Engineering a nanobody against a bacterial class II aldolase/adducin family protein

An arginine, flanked in its loop by a lysine and a glutamate, marked the site where a nanobody (VHH) met its target, a bacterial class II aldolase/adducin family protein. Nearby helices completed the surface. All structures and effects on binding described here came from computation rather than experiment.

Target sequence: MVYYQMRKLQLIGRLLFEEGLVDARAGNLSVRIGDKMLITRRGSFLGDLKDHDFILLDIKRESLLDERASSELVVHREVYLKTQKRAVVHAHPVSAVKLSFEKDLIVPKDSEGKELLGSVRVLKELPSGSYQLAQAVAETLAGEKLVVVRGHGVFSADTDVFYAYSHISVLEHSCKILLDE

Starting nanobody, numbered sequentially like the target: QVQLVESGGGLVQAGGSLRLSCAASERTFSNYAMGWFRQAPGKEREFVAAINGSGDSTDYADSVKGRFTISRDNNKNTISLQMNSLKPEDTAVYYCAAGPSSAYSPYEKRYAHWGQGTQVTVSS

This is the structural model for those sequences.
């Protein structure tokens, strides 16, 4: 189970990087495996994740090993504590981030974006890796597929890491269309 | 701002029982994991028990397992520590601690908010 999920995360990390949804320093991924989560380590490169770039952590219990994980660990953990989601993807899609300065709600105009995403909420700017961000994101993702954080990026959560990733990819496409108007 | 107030401490004979309570001022109490820690004179503060935000996962120090029970009532914004079969070694100031995460920790550094403490004295 762990190795199967690790290979999926490795693929999704590469896709995120190749699509320009993350740069060489940004982004983090996790999946839920029972009472644990498999999450990318601090400082990992999503475009070429190795097996050692992952760490398995308890969801309900904090530990000293938490500091080895992504700086956004608290956001991923809170999503798993507050929702039934099984995967979390964090990325920095440029067009979505650009629109986040202008809108509190991103409403796609293209038919695919409308059908799959509907409208996408933009949260106020909150410090990266903060518990305030974790609570706001988890509250939103309890009922939404994804959420934009003003000036920062996007968190997406779903039952499978591919769906969480695909919703970010579709959002960025919709945002490019909105910006070309 | 979370404020925590412990109560229920006192003097008790060895083998006796006490129930400690901790009241919280925060409306979103279920967002916080909670813990009990204790400090005996001349010793460092040590972990006693913890409970996650929803209350479905708990942990205990080995020295109190089977004797102490942590519980929470999110409707009343309280946690409790039922202490049975008390020993003189349980004599300490007991502190209630909270959050900021809804995941619990045995490490005191992971808790952002602390009560003032309540004295428990177990006489032989």

In the starting model, Asp56 and Asp59 of the binder's CDR2 loop formed salt bridges with target Lys60 and Arg61, respectively. The CDR3 loop lay along the same segment and reached target Leu64, Glu78 and Tyr131, while Asn31 of CDR1 hydrogen-bonded to target Lys82. Each trial mutated the best binder so far, called the template, and was compared with it.

Trial 1 introduced Tyr104Ile in CDR3 and underperformed in silico. Like tyrosine, isoleucine made main-chain hydrogen bonds with target Lys60 and Glu62 and rested against Arg61. Packing even increased elsewhere, so the contacts did not explain the decline.

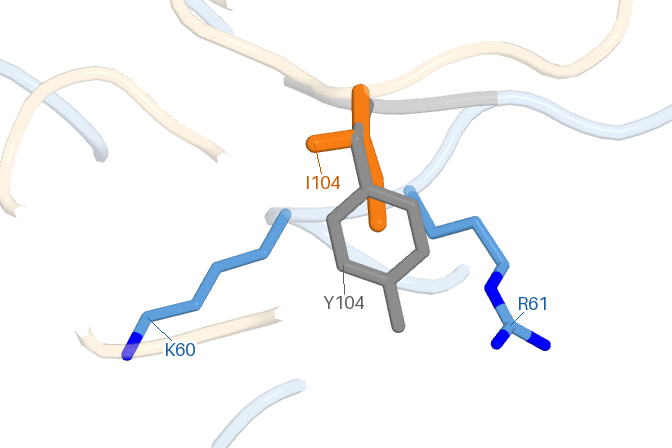
Tyr104Ile, with the old side chain in gray, the new one in orange, and target Lys60 and Arg61 in blue. The close-ups each come from a single predicted structure, whose polar contacts are dashed; the discussion ignores those that don't recur across predictions.

Trial 2 combined Pro100Leu, Tyr104Trp and Pro106Arg in CDR3, and it also underperformed. In the template, Pro100 lay against target Tyr131, and Tyr104 and Pro106 against target Arg61. The variant could not be placed reliably, leaving its contacts and the responsible mutation unknown.

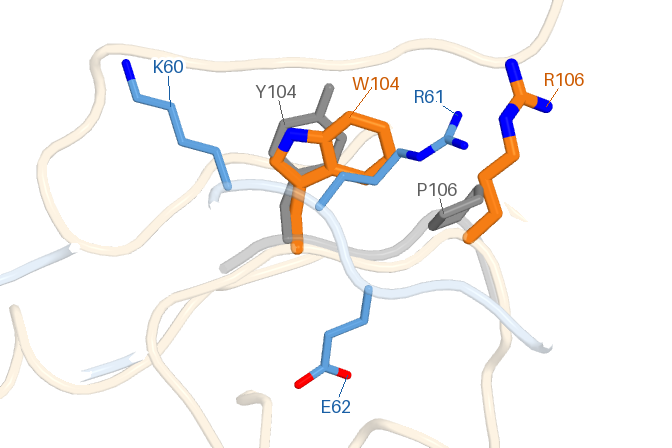
Tyr104Trp and Pro106Arg near target Lys60, Arg61 and Glu62.

In trial 3, the CDR3 mutation Ser102Gly outperformed the starting design in silico and entered the template. Serine had hydrogen-bonded to target Glu78, whereas glycine only grazed Glu78 and Leu81. Extra room or backbone freedom beside this helix may have been worth more than the bond.

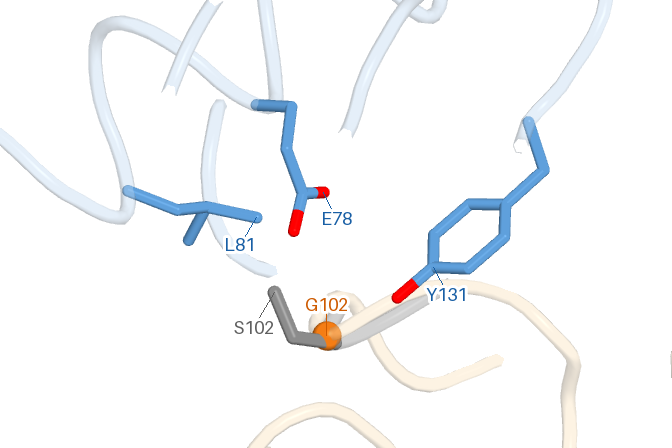
Ser102Gly with target Glu78, Leu81 and Tyr131.

Trial 4 brought together Tyr32Trp in CDR1, Asp56Glu in CDR2 and Arg110Glu in CDR3, and underperformed by a wide margin. Binder Tyr32 had made no lasting contact, but Asp56 had paired with target Lys60, and Arg110 with target Glu62. No dependable complex emerged. Reversing the charge opposite Glu62 was a plausible cause, though it was not tested alone.

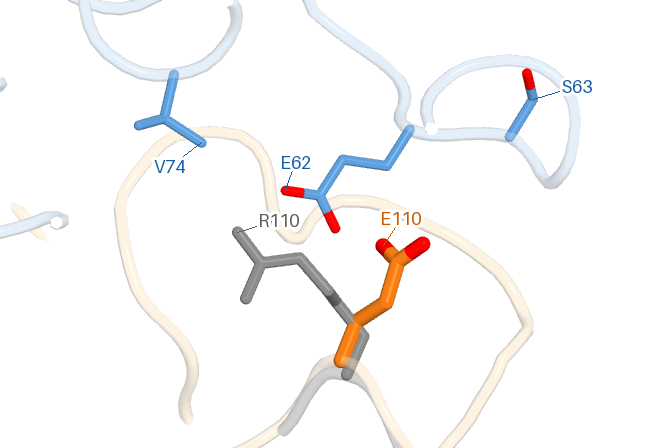
Arg110Glu, overlaid on the template's pose, with target Glu62, Ser63 and Val74.

With Asn52Ser and Ser57Glu in CDR2 and Ser101Thr in CDR3, trial 5 underperformed the template. Binder position 52 still brushed target Lys60, position 57 still leaned on it, and position 101 stayed against target Tyr131. However, the new glutamate approached target Asp35, suggesting repulsion between like charges.

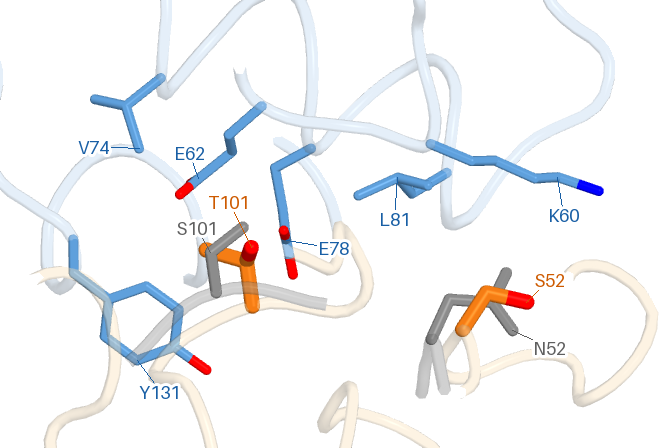
Ser101Thr and Asn52Ser amid target residues including Lys60, Glu78 and Tyr131.

Trial 6, comprising Asp59Arg, Ser101Val and Tyr104Arg, greatly underperformed in silico and gave no trustworthy pose. It replaced the aspartate paired with target Arg61, the serine against target Tyr131 and the tyrosine against target Lys60 and Arg61. Adding positive charges beside that basic pair was probably unfavorable.

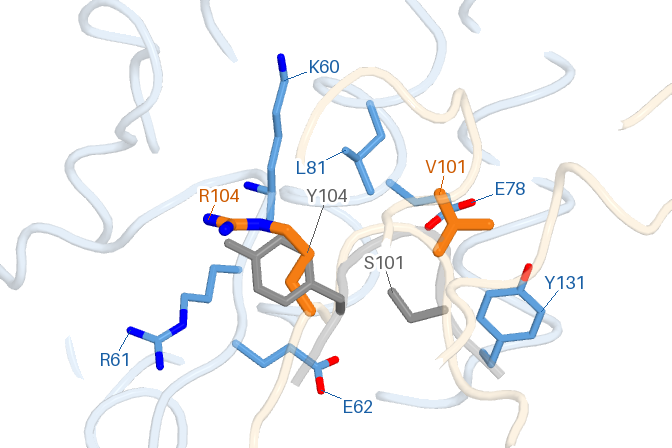
Ser101Val and Tyr104Arg, overlaid on the template's pose, near target Lys60, Arg61 and Tyr131.

Asp59Tyr, Ser101Val and Ala103Tyr followed in trial 7 and underperformed heavily. Again the binder gave up the charge facing target Arg61, and a bulky ring replaced the small alanine tucked against target Lys60. Either could have hurt, but the variant's placement was too uncertain to tell.

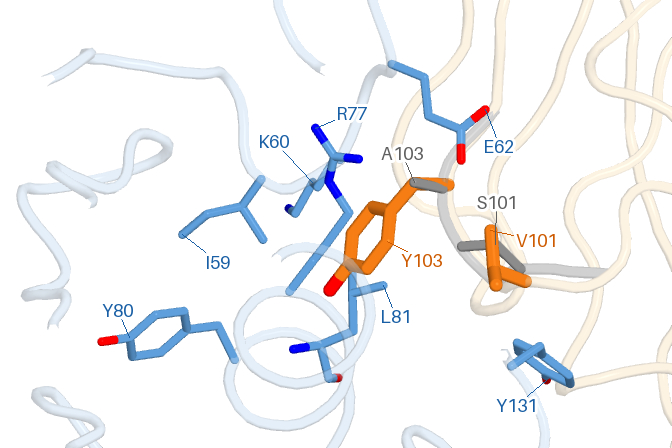
Ala103Tyr and Ser101Val, overlaid on the template's pose, near target Lys60, Leu81 and Tyr131.

Trial 8 tested Asn52His, Asp59Leu and Tyr104Asp, which together underperformed severely, with no clear binding mode. Binder Asn52 had only skimmed target Lys60, whereas Asp59 and Tyr104 had both engaged target Arg61. An acid at position 104 apparently could not stand in for the one at 59 in this combination.

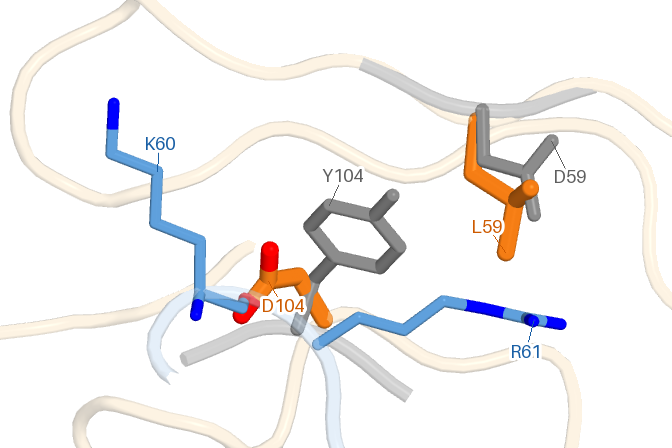
Tyr104Asp and Asp59Leu, overlaid on the template's pose, with target Lys60 and Arg61.

Trial 9 made Asp59Asn alone, and the variant greatly underperformed in silico. Asparagine has nearly the shape of aspartate but lacks its charge, and this difference was enough to leave the complex ill defined. The salt bridge to target Arg61 therefore appeared central, and its loss might have sufficed to explain trials 6 to 8.

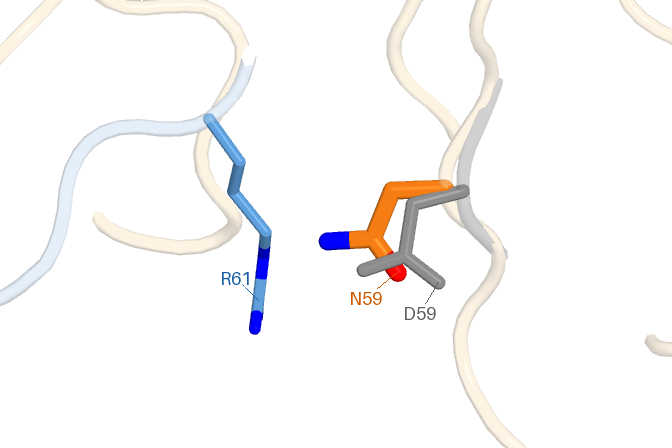
Asp59Asn, overlaid on the template's pose, beside target Arg61.

In trial 10, Gly53Trp in CDR2, together with Ser101Thr and Tyr104His, outperformed the template, and all three were kept. Where glycine had made no consistent contact, tryptophan lay against target Leu81 and Lys82 and hydrogen-bonded to the Leu81 backbone. Binder Thr101 remained on target Tyr131, while His104 preserved the main-chain bonds and the packing against target Arg61, though not against Lys60.

Elsewhere, binder Asn31 and Gly102 gained backbone hydrogen bonds with target Lys82 and Glu78, respectively, and binder Ser105 met target Glu62. A broad indole ring suits the nonpolar parts of leucine and lysine, making tryptophan a likely contributor, although its effect was not isolated.

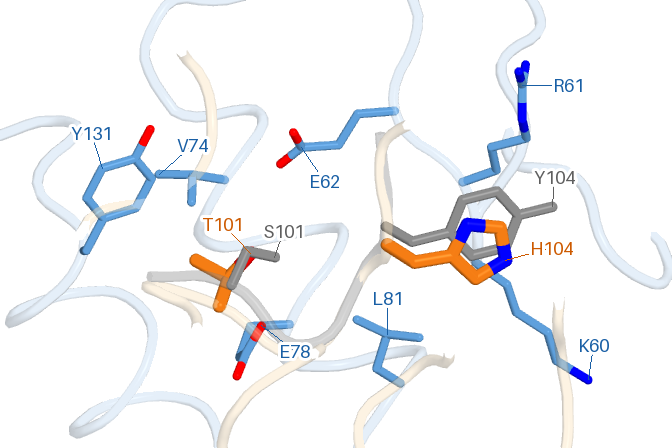
Tyr104His and Ser101Thr amid target residues including Lys60, Arg61, Glu62 and Tyr131.

Trial 11 joined Ser57Asp with Pro100Leu and Pro106Arg; it outperformed in silico and became the template. Binder Asp57 stayed against target Lys60 and added a salt bridge to Arg61, which also gained a backbone hydrogen bond with binder Thr58 and packing from Asp59 and Ala103. Leu100 kept proline's contact with target Tyr131 but lost its backbone bond to Gln135, and Arg106 gave up proline's contact with target Arg61.

Fuller engagement of that arginine may have outweighed the losses. Aspartate, being shorter than the glutamate of trial 5, perhaps also avoided target Asp35. Because both proline replacements had appeared in trial 2, suspicion there shifted toward Tyr104Trp, although the templates differed.

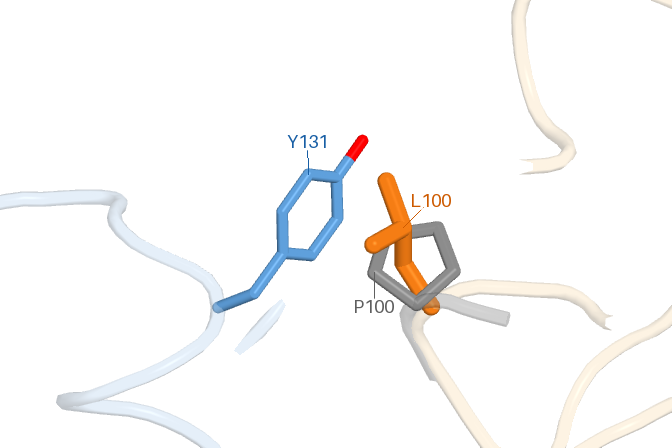
Pro100Leu beside target Tyr131.

Asp56Leu, the sole mutation of trial 12, underperformed by a large margin. Aspartate had both lain against target Lys60 and paired with its charge, whereas the leucine variant had no reliable pose. Since leucine could offer only packing, the charge probably mattered here too.

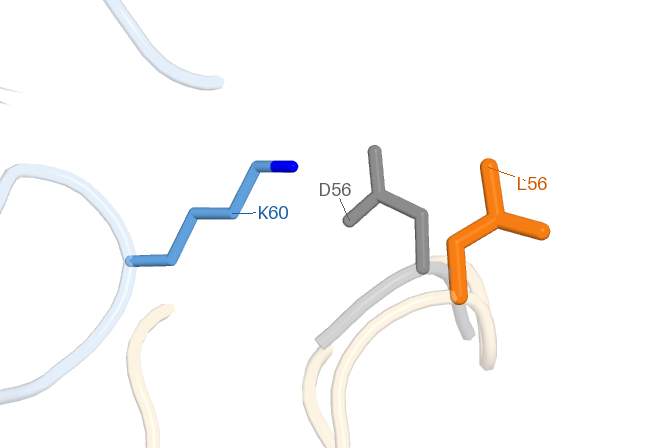
Asp56Leu beside target Lys60.

Trial 13 carried Asp56Tyr, Gly102Ser and Tyr107Trp and underperformed sharply, leaving the binder's position unresolved. It removed the salt bridge to target Lys60, restored a side chain where glycine had bonded to target Glu78, and enlarged the ring facing target Leu64. Given trial 12, losing Asp56 might have been enough.

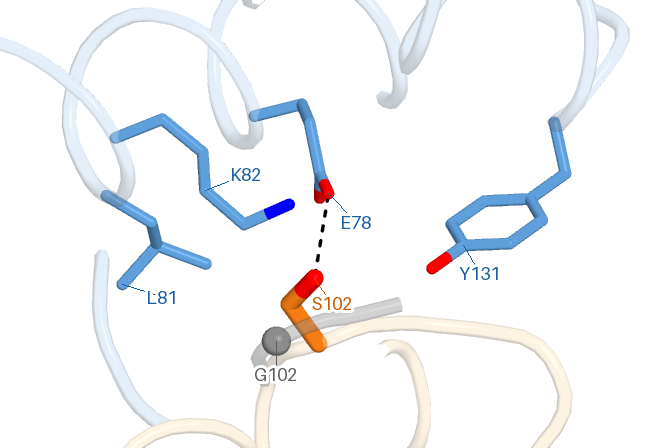
Gly102Ser with target Glu78, Leu81, Lys82 and Tyr131.

For trial 14, the mutations were Asp57Tyr, Asp59Ala and Leu100Phe, and the design greatly underperformed in silico. No credible complex was obtained. Removing the acidic partners of target Arg61 was the likeliest cause, and it obscured any effect of phenylalanine opposite target Tyr131.

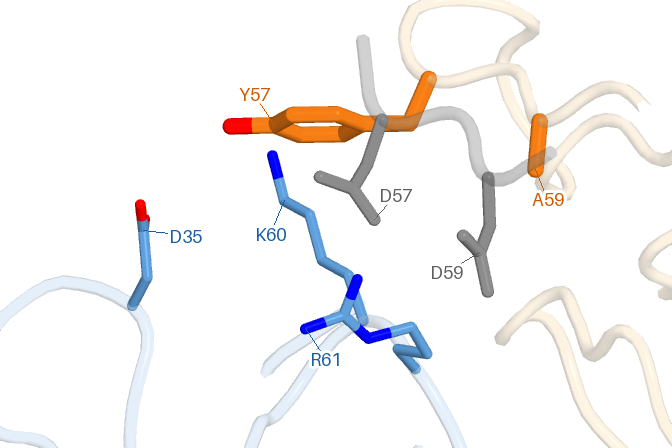
Asp57Tyr and Asp59Ala with target Asp35, Lys60 and Arg61.

Trial 15 restored starting residues through Trp53Gly, Asp57Ser and Leu100Pro, and underperformed. Binder position 53 lost its hold on target Leu81 and Lys82, and position 57 its salt bridge to target Arg61, while proline still touched target Tyr131. The backbone bonds of binder Asn31 and Gly102 also disappeared. This supported the value of the replaced residues as a group, without separating them.

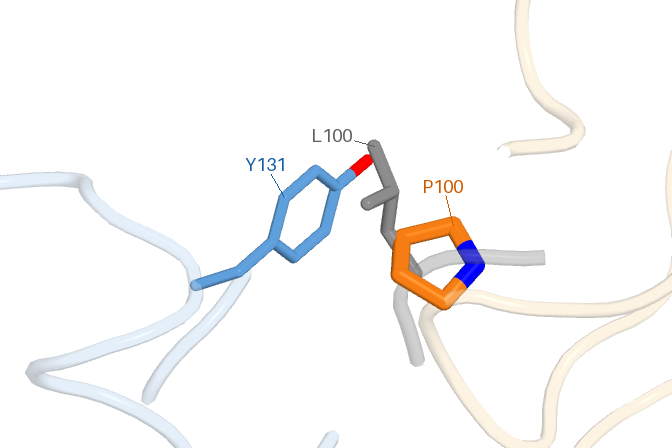
Leu100Pro beside target Tyr131.

Trial 16 applied Gly102Val, Ser105Asn and Tyr107Ser to CDR3 and underperformed severely. The old residues had contacted target Glu78, Glu62 and Leu64, respectively, but the new ones could not be located with confidence. Valine may have crowded the helix, and serine probably could not cover the leucine as tyrosine had.

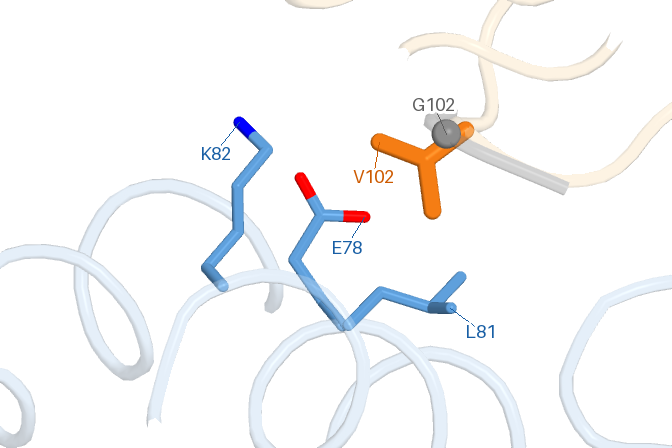
Gly102Val with target Glu78, Leu81 and Lys82.

The best design was thus that of trial 11, carrying Gly53Trp, Ser57Asp, Pro100Leu, Ser101Thr, Ser102Gly, Tyr104His and Pro106Arg. It far outperformed the starting nanobody in silico, and its interface was predicted with confidence.

Final sequence: QVQLVESGGGLVQAGGSLRLSCAASERTFSNYAMGWFRQAPGKEREFVAAINWSGDDTDYADSVKGRFTISRDNNKNTISLQMNSLKPEDTAVYYCAAGLTGAHSRYEKRYAHWGQGTQVTVSS

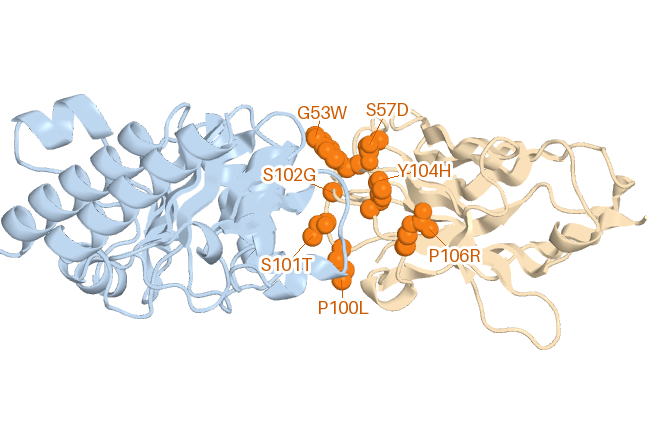
The final complex, with the target in pale blue, the binder in pale orange and side chains that differ from the start as orange spheres.

Above all, the predictions favored an acidic CDR2 facing target Lys60 and Arg61. Single mutations supported aspartate at binder positions 56 and 59, and combined ones suggested it at 57. In CDR3, they favored glycine at 102 beside target Glu78, and main-chain pairing with the target loop through histidine or tyrosine at 104. With less direct evidence, they favored tryptophan at 53 over target Leu81 and Lys82, leucine and threonine at 100 and 101 against target Tyr131, tyrosine at 107 on target Leu64, and arginine at 110 opposite target Glu62. They argued against neutralizing binder Asp56 or Asp59 and against isoleucine at 104, and more tentatively against glutamate at 57 or 110, bulk at 102 or 103, and arginine at 59 or 104.